An antibody Fv against an acidic helical surface of a Flavonifractor protein

A lone tryptophan sat among glutamates and aspartates on the largely helical surface studied here. The target was an ABC transporter Uup C-terminal domain-containing protein from Flavonifractor, possibly represented by just one domain, and the binder was an antibody Fv. All structures and binding outcomes below came from computation, not experiment.

Target sequence: MGDTLDFPAFPGQPELDGMDRAQLLSCLERIQLMLEHLDELEPEDMDSDAYEVWGERHEALEDLADELQDRLDELE

Starting Fv: VH: DVHLQESGPGLVKPSQSLSLTCYVTGYSLSSNFYWTWIRQFPGNKLEWMGYISSRGRTKYNPSLKNRISITRDTSKNQFFLKLNSVTAEDTASYYCAAERPRPIGDNSYWGQGTTLTVSS VL: QIVLTQSPAIMSASPGEKVTLTCSASSTSLRNYLYWYQQKPGSSPKLWIYSISNLASGVPARFSGSGSGTSYSLTISSLEAEDGASYFCHQGYRSPYTFGGGTKLEIK

Backbone model:
């Protein structure tokens, strides 16, 4: 288990391919709430190991949100 | 404090590539900033172009599609913008910046900008 | 992509007046990911207000930010001559991270 937050694994193409618009929107909303929570936990020292772990998790969630948004755009 | 300064050719001909360098002092590129390029068009509209993260991962504005590349050289503490196949619409002032993933204070440092003109 | 609309493009006001600048998001709440930048001629943009309502370091207390949903504001309680500048809103909610078109505040 992670130290501060459990993050979902990046969904694979088949999982995302099966989602409709409502499911993609719900997933995106959940990821944005996780980002908001993660932002509240930003460590004070940018040079710390804790900040490195926080930043990596932040990037992973951003990438997932971008993939979800790309899928939503394809359904338009 | 992070200090950033852009350097580039000032003038580029259409269909060529523009290449810009950002010189960074005060922090290592391994620091947890997003090392970002932003441009400002005539008429003052700002456009986020993309970044390279402290881990070397890139994210680009889809409007720039396959024309943009952002790279870095951590040994020189420099990061770079390359924009291919330029047109007059790419004429702008180009800024490099250090941004936190989500700003919570004094988290946004910008260079002074460099003007790049695309003209025959 | 999220479009941020700032209107009008140019606004004039006299010292001592209360000034409110607005920013509208096209489609969704930005939650806390709305920022304001100030830019004076010949200088780069500077972060002015972050997360809707927090003043960046060195920003005078006469500035404030507010908003929720798709509607956001920057307010200057009593305008000073040094406040003449262009003000841009910026969203960090969804990539591509977009800017508003700006409002140029001119001091009479």
């Amino acid at each position: 288990m992670g130290d501060t937050l459990d993050f979902p694994a990046f969904p694979g193409q088949p999982e995302l391919d099966g989602m409709d618009r409502a499911q993609l929107l719900s997933c995106l909303e959940r990821i944005q709430l996780m980002l908001e929570h993660l932002d509240e936990l930003e460590p004070e020292d940018m040079d710390s190991d804790a900040y490195e772990v926080w930043g990596e998790r932040h990037e992973a969630l951003e990438d997932l949100a971008d993939e979800l948004q790309d899928r939503l755009d394809e359904l338009e | 404090d992070v200090h950033l300064q852009e350097s580039g050719p000032g003038l580029v001909k259409p269909s060529q590539s523009l290449s810009l360098t950002c010189y960074v002092t005060g922090y290592s590129l391994s620091s947890n900033f997003y090392w970002t390029w932003i441009r400002q068009f005539p008429g003052n509209k700002l456009e986020w172009m993309g970044y390279i993260s402290s881990r070397g991962r890139t994210k680009y504005n889809p409007s720039l599609k396959n024309r943009i590349s952002i790279t870095r050289d951590t040994s020189k503490n420099q990061f770079f913008l390359k924009l291919n196949s330029v047109t007059a619409e790419d004429t702008a002032s180009y800024y490099c910046a250090a941004e936190r993933p989500r700003p919570i204070g004094d988290n946004s440092y910008w260079g002074q900008g460099t003007t790049l003109t695309v003209s025959s | 992509q999220i479009v941020l609309t700032q209107s009008p493009a140019i606004m004039s006001a006299s010292p001592g007046e209360k000034v409110t600048l607005t920013c509208s998001a096209s489609s969704t709440s930005l939650r806390n990911y709305l920022y304001w930048y100030q830019q004076k001629p010949g200088s780069s943009p500077k972060l002015w207000i972050y997360s809707i309502s927090n003043l960046a370091s060195g920003v005078p207390a006469r500035f404030s930010g507010s908003g929720s949903g798709t509607s956001y504001s920057l307010t200057i309680s009593s305008l000073e001559a040094e406040d003449g500048a262009s003000y841009f809103c910026h969203q960090g909610y969804r990539s591509p991270y977009t800017f508003g078109g700006g409002t140029k505040l001119e001091i009479k």

Numbering is sequential along each chain. Antibody residues are labelled heavy-chain or light-chain, and unlabelled residues belong to the target.

In the starting model, heavy-chain Pro101 rested on the tryptophan, Trp54. Nearby, heavy-chain Arg55, Arg57 and Lys59 formed salt bridges along a ridge of Glu52, Glu59, Glu62, Asp63 and Asp66. Each mutant was built on and compared with the working design, the best so far.

1. Heavy-chain Ile104 to Tyr and light-chain Arg94 to His left computed binding essentially unchanged. In CDR-H3, the isoleucine had only grazed Asp39 and Glu42, whereas the tyrosine packed on Asp39. In CDR-L3, the arginine had brushed Leu28 and Gln69, whereas the histidine lay against Gln69 and hydrogen-bonded to Asp66. Heavy-chain Tyr51 and Lys59 lost their bonds to Glu62, perhaps offsetting these gains. Neither substitution was kept.

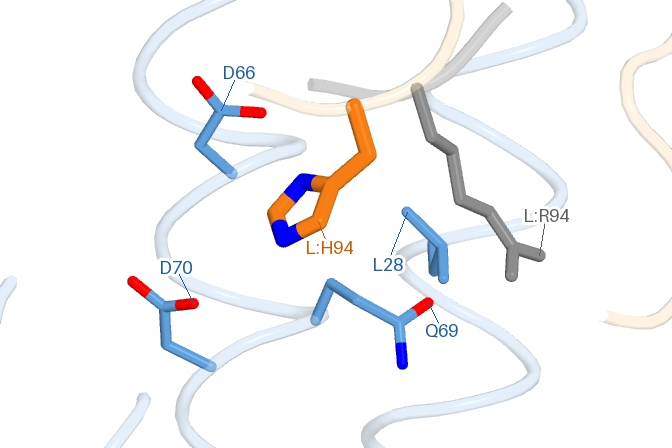
Light-chain Arg94 (old side chain, gray) to His (new, orange), with the target's Leu28, Asp66, Gln69 and Asp70 in blue. Only one of the repeated predictions is pictured each time, with dashes for its possible hydrogen bonds; a bond that most other predictions lack is treated as absent in the text.

2. With heavy-chain Glu99 to Arg and light-chain Arg94 to His, computed binding went up. The histidine now hydrogen-bonded to both Asp66 and Asp70 and packed on Gln69, making close contacts that the arginine had lacked. Heavy-chain position 99, in CDR-H3, made no lasting contact before or after, but reversing its charge plausibly eased repulsion from the acidic surface. The contributions could not be separated, and both substitutions entered the working design.

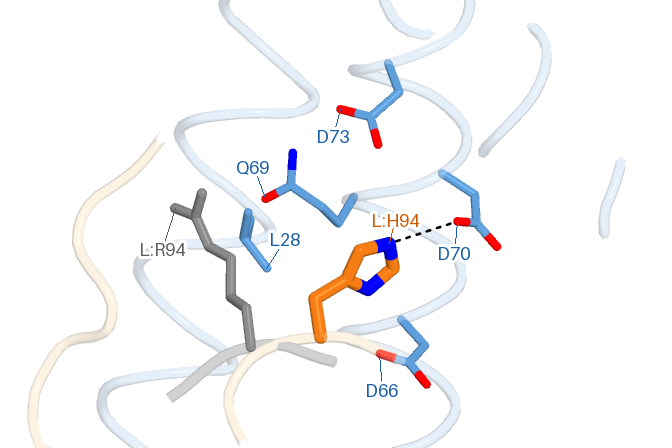
Light-chain Arg94 to His, with Leu28, Asp66, Gln69, Asp70 and Asp73.

3. The mutant carrying heavy-chain Tyr27 to Phe and heavy-chain Lys59 to Ser underperformed badly in silico. No reliable binding mode emerged. The CDR-H1 tyrosine had packed on Met46, and the CDR-H2 lysine had bridged Asp63 and Asp66. Phenylalanine retains the ring, while serine has neither lysine's reach nor its charge, so the lost lysine seemed the likelier cause.

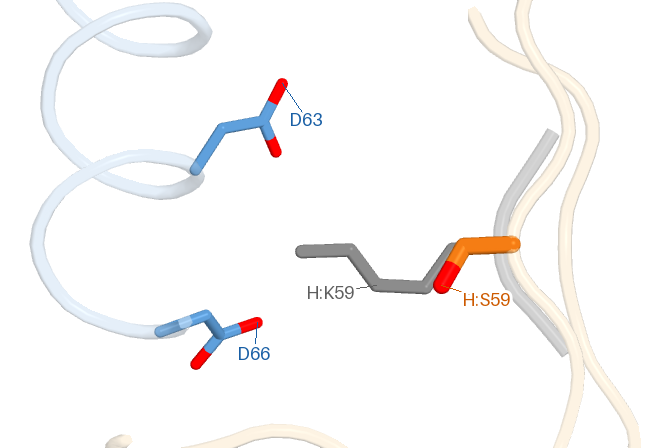
Heavy-chain Lys59 to Ser, laid onto the earlier pose, with Asp63 and Asp66.

4. Heavy-chain Arg55 to Val with heavy-chain Arg100 to Tyr was computed to be strongly unfavorable. The Fv could not be placed with confidence. The CDR-H2 arginine had lain across Gly55 and Glu56, pairing with Glu52 and Glu59. The CDR-H3 arginine had paired with Glu42 and touched Met46 and Tyr51. Neither replacement could form a salt bridge, a probable handicap on this surface.

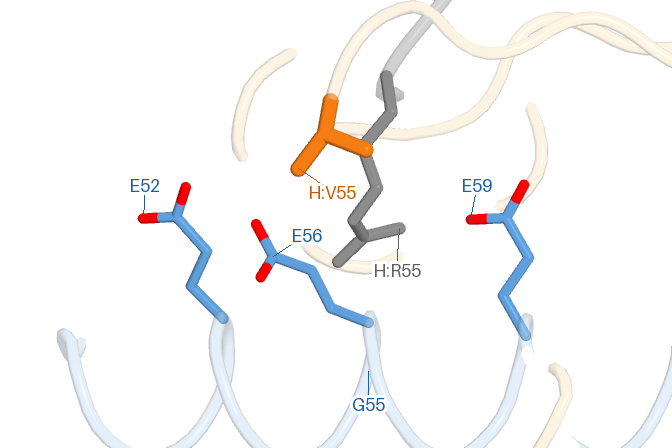
Heavy-chain Arg55 to Val, with Glu52, Gly55, Glu56 and Glu59.

5. After heavy-chain Phe33 to Glu and light-chain Tyr93 to Gly, computed binding went down steeply. The position of the Fv became uncertain. The CDR-H1 phenylalanine had covered Met46, a nonpolar partner ill suited to glutamate. The CDR-L3 tyrosine had only skimmed Leu28, Gln32, Asp66 and Gln69, but glycine may have loosened its loop.

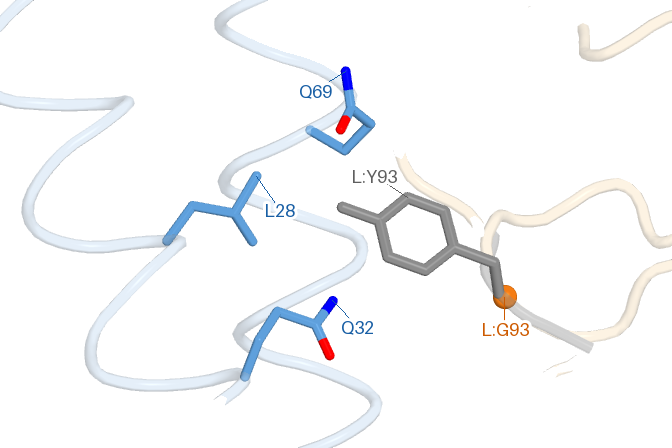
Light-chain Tyr93 to Gly, laid onto the earlier pose, with Leu28, Gln32 and Gln69.

6. Heavy-chain Pro101 to Lys and light-chain Arg31 to Lys underperformed in silico by a wide margin. The proline had nestled against Trp54 and His58, and its replacement reached to Glu62 instead. That salt bridge apparently did not repay the loss of a compact, rigid contact. In CDR-L1, lysine kept the arginine's bridge to Glu36 but gave up Glu29 and Gln32.

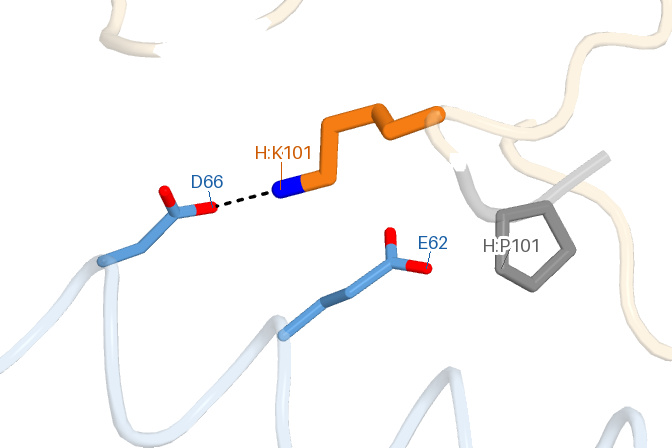
Heavy-chain Pro101 to Lys, with the old binder laid onto the new pose, showing Glu62 and Asp66.

7. Computed binding went down sharply with heavy-chain Ser30 to Gln and light-chain Tyr97 to Pro. The original residues had scarcely touched Glu52 and Asp66, respectively, and the new ones made no steady contact. Direct contacts therefore explained little. Proline may have distorted CDR-L3, where light-chain His94 lost its hydrogen bond to Asp66.

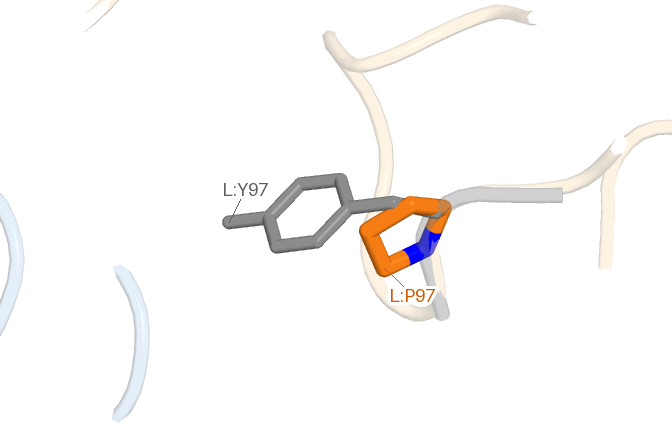
Close-up of light-chain Tyr97 to Pro, with the old binder laid onto the new pose and no target residue near enough to draw.

8. Heavy-chain Phe33 to Leu together with light-chain Ser95 to Lys was computed to be unfavorable. Leucine still packed on Met46. The CDR-L3 serine had hydrogen-bonded to Asp66 through both backbone and side chain, and lysine exchanged these bonds for salt bridges to Glu62 and Asp66. The short, close-fitting bonds may have been worth more than a flexible charge.

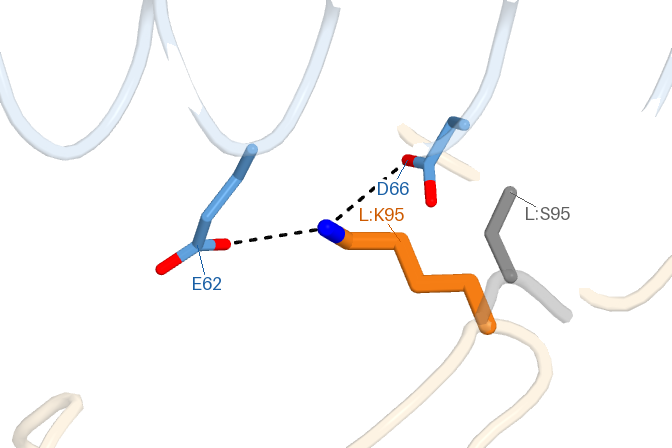
Light-chain Ser95 to Lys, with Glu62 and Asp66.

9. Heavy-chain Asn32 to Ser, paired with light-chain His94 to Arg, greatly underperformed in silico. The CDR-H1 asparagine had packed on Tyr51 and hydrogen-bonded to Glu52, while the shorter serine met only Gly55. The restored arginine hardly reached Gln69 and lost the histidine's bonds to Asp66 and Asp70, suggesting that fit mattered more than charge there.

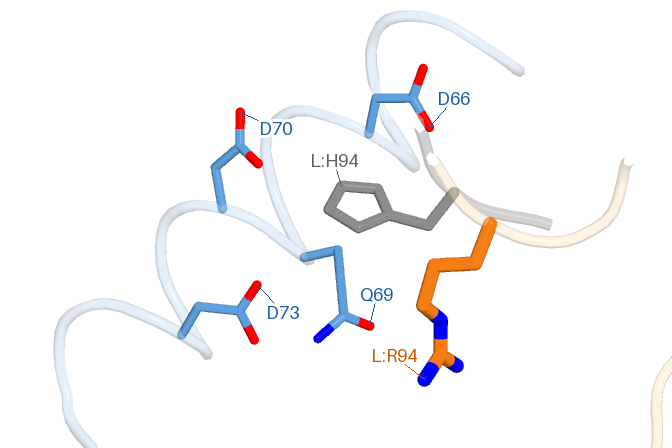
Light-chain His94 to Arg, with Asp66, Gln69, Asp70 and Asp73.

10. For heavy-chain Phe33 to Trp and heavy-chain Arg100 to Lys, computed binding went down a long way. Both new residues kept contact with Met46, but lysine lost the salt bridge to Glu42 and the hydrogen bond to Tyr51. Arginine's longer, forked side chain probably spanned those partners better, although the bulkier tryptophan could also have contributed.

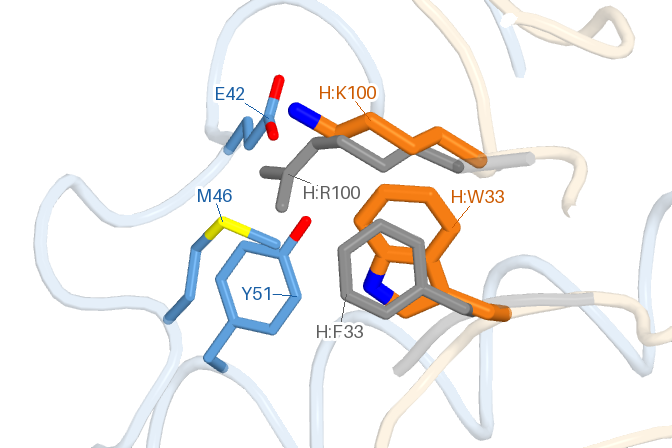
Heavy-chain Arg100 to Lys and Phe33 to Trp, with Glu42, Met46 and Tyr51.

11. The combination of heavy-chain Asn32 to His and light-chain Ser95 to Arg was computed to be highly unfavorable. Histidine preserved the asparagine's contacts and added packing on Gly55 and Glu56. The arginine replaced serine's hydrogen bonds to Asp66 with a salt bridge, while heavy-chain Lys59 lost its own bridge to that aspartate. The two cations may have competed.

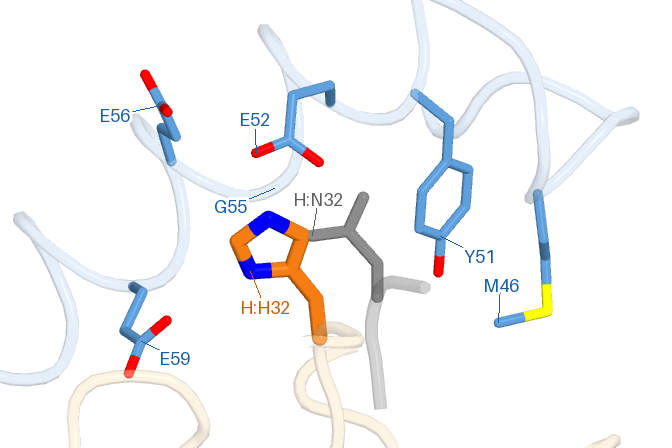
Heavy-chain Asn32 to His, with Tyr51, Glu52, Gly55 and Glu56.

12. Heavy-chain Tyr34 to Val and light-chain His94 to Ser sent computed binding far down. Valine, short and without a hydroxyl, could not sustain the CDR-H1 tyrosine's hydrogen bond to Glu62. Serine lost the histidine's hold on Asp66 and Asp70 and merely grazed Gln69. Both side chains seemed too small to reach their partners.

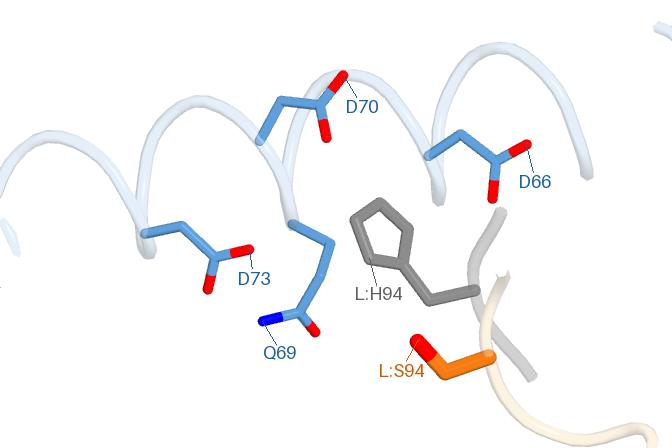
Light-chain His94 to Ser, with Asp66, Gln69, Asp70 and Asp73.

13. A mutant with heavy-chain Ser30 to Asp and light-chain Tyr97 to Glu underperformed severely in silico. The faint contacts with Glu52 and Asp66 vanished and the Fv shifted, with heavy-chain Arg55 leaving Glu52 and engaging Asp63. Repulsion of the new carboxylates was plausible, though the mutant with uncharged replacements at these positions had fared poorly too.

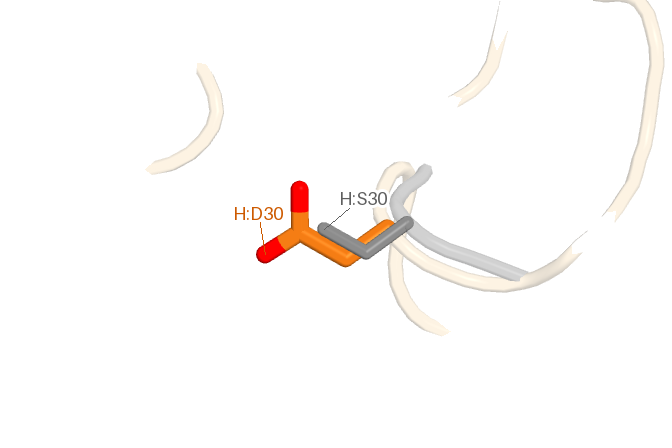
Close-up of heavy-chain Ser30 to Asp, with the old binder laid onto the new pose and no target residue near enough to draw.

14. Heavy-chain Arg57 to His with light-chain Tyr97 to Lys was computed to be very unfavorable. The model settled on no dependable arrangement. Histidine, shorter and mostly neutral, was unlikely to maintain the CDR-H2 arginine's bridges to Glu59 and Asp63. The tyrosine had barely met Asp66, yet every mutant lacking it did badly, whatever the new charge, hinting at a structural role.

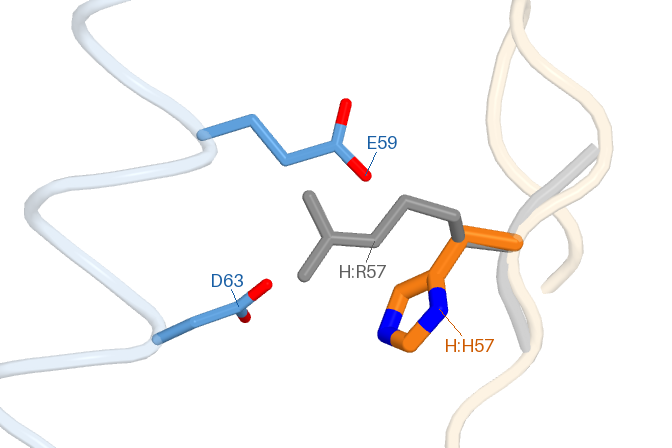
Heavy-chain Arg57 to His, laid onto the earlier pose, with Glu59 and Asp63.

15. With heavy-chain Ser53 to Pro and heavy-chain Ile104 to Arg, the mutant outperformed the working design in silico. Proline gave up the CDR-H2 serine's hydrogen bond to Glu59, but neighboring heavy-chain Ser54 formed one instead. Arginine turned the isoleucine's glancing contact with Glu42 into a salt bridge, and heavy-chain Arg99 now paired with Glu62. Better charge matching and perhaps a stiffer loop could explain the gain. Both substitutions were kept.

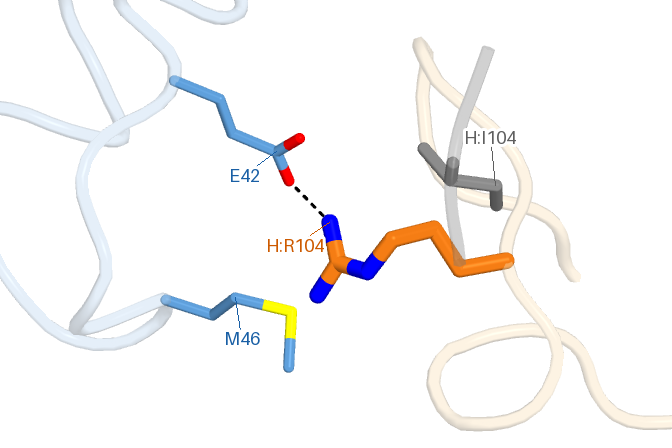
Heavy-chain Ile104 to Arg, with Glu42 and Met46.

This mutant was the best overall. It carried heavy-chain Pro53, Arg99 and Arg104 with light-chain His94, had a confidently modelled interface, and far outperformed the starting Fv in silico.

Final Fv: VH: DVHLQESGPGLVKPSQSLSLTCYVTGYSLSSNFYWTWIRQFPGNKLEWMGYIPSRGRTKYNPSLKNRISITRDTSKNQFFLKLNSVTAEDTASYYCAARRPRPRGDNSYWGQGTTLTVSS VL: QIVLTQSPAIMSASPGEKVTLTCSASSTSLRNYLYWYQQKPGSSPKLWIYSISNLASGVPARFSGSGSGTSYSLTISSLEAEDGASYFCHQGYHSPYTFGGGTKLEIK

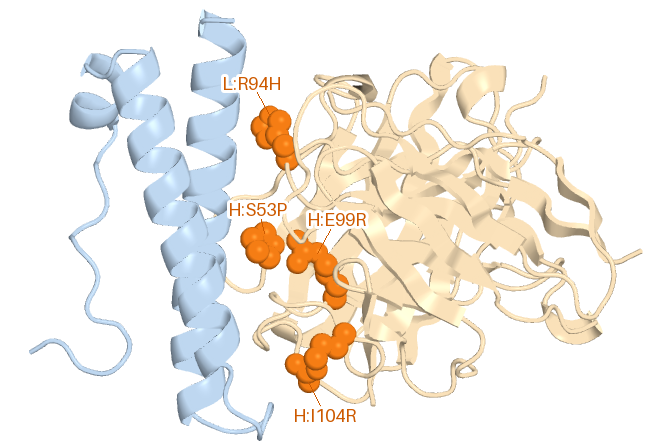
The final complex, with the target in pale blue, the Fv in pale orange and side chains differing from the start as orange spheres.

Because substitutions came in pairs, the preferences of single positions remained inferences. The predictions favored long cationic side chains placed to meet particular carboxylates: heavy-chain Arg55 at Glu52 and Glu56, heavy-chain Arg57 and Lys59 at Asp63 and Asp66, heavy-chain Arg99 at Glu62, heavy-chain Arg102 and Arg104 at Glu42, and light-chain Arg31 at Glu29 and Glu36.

Elsewhere they favored shape and hydrogen bonding. Compact heavy-chain Pro101 suited Trp54 and His58, heavy-chain Arg100 lay along Met46 and Tyr51, and heavy-chain Tyr34 offered a hydroxyl to Glu62. Light-chain His94 fitted among Asp66, Gln69, Asp70 and Asp73, with small, polar light-chain Ser95 beside it.

The predictions weighed against adding acidic residues, shortening the bridging arginines and lysine, or replacing heavy-chain Phe33 or light-chain Tyr93 and Tyr97. They also discouraged trading a snug contact for extra positive charge, as at heavy-chain position 101 and light-chain positions 94 and 95.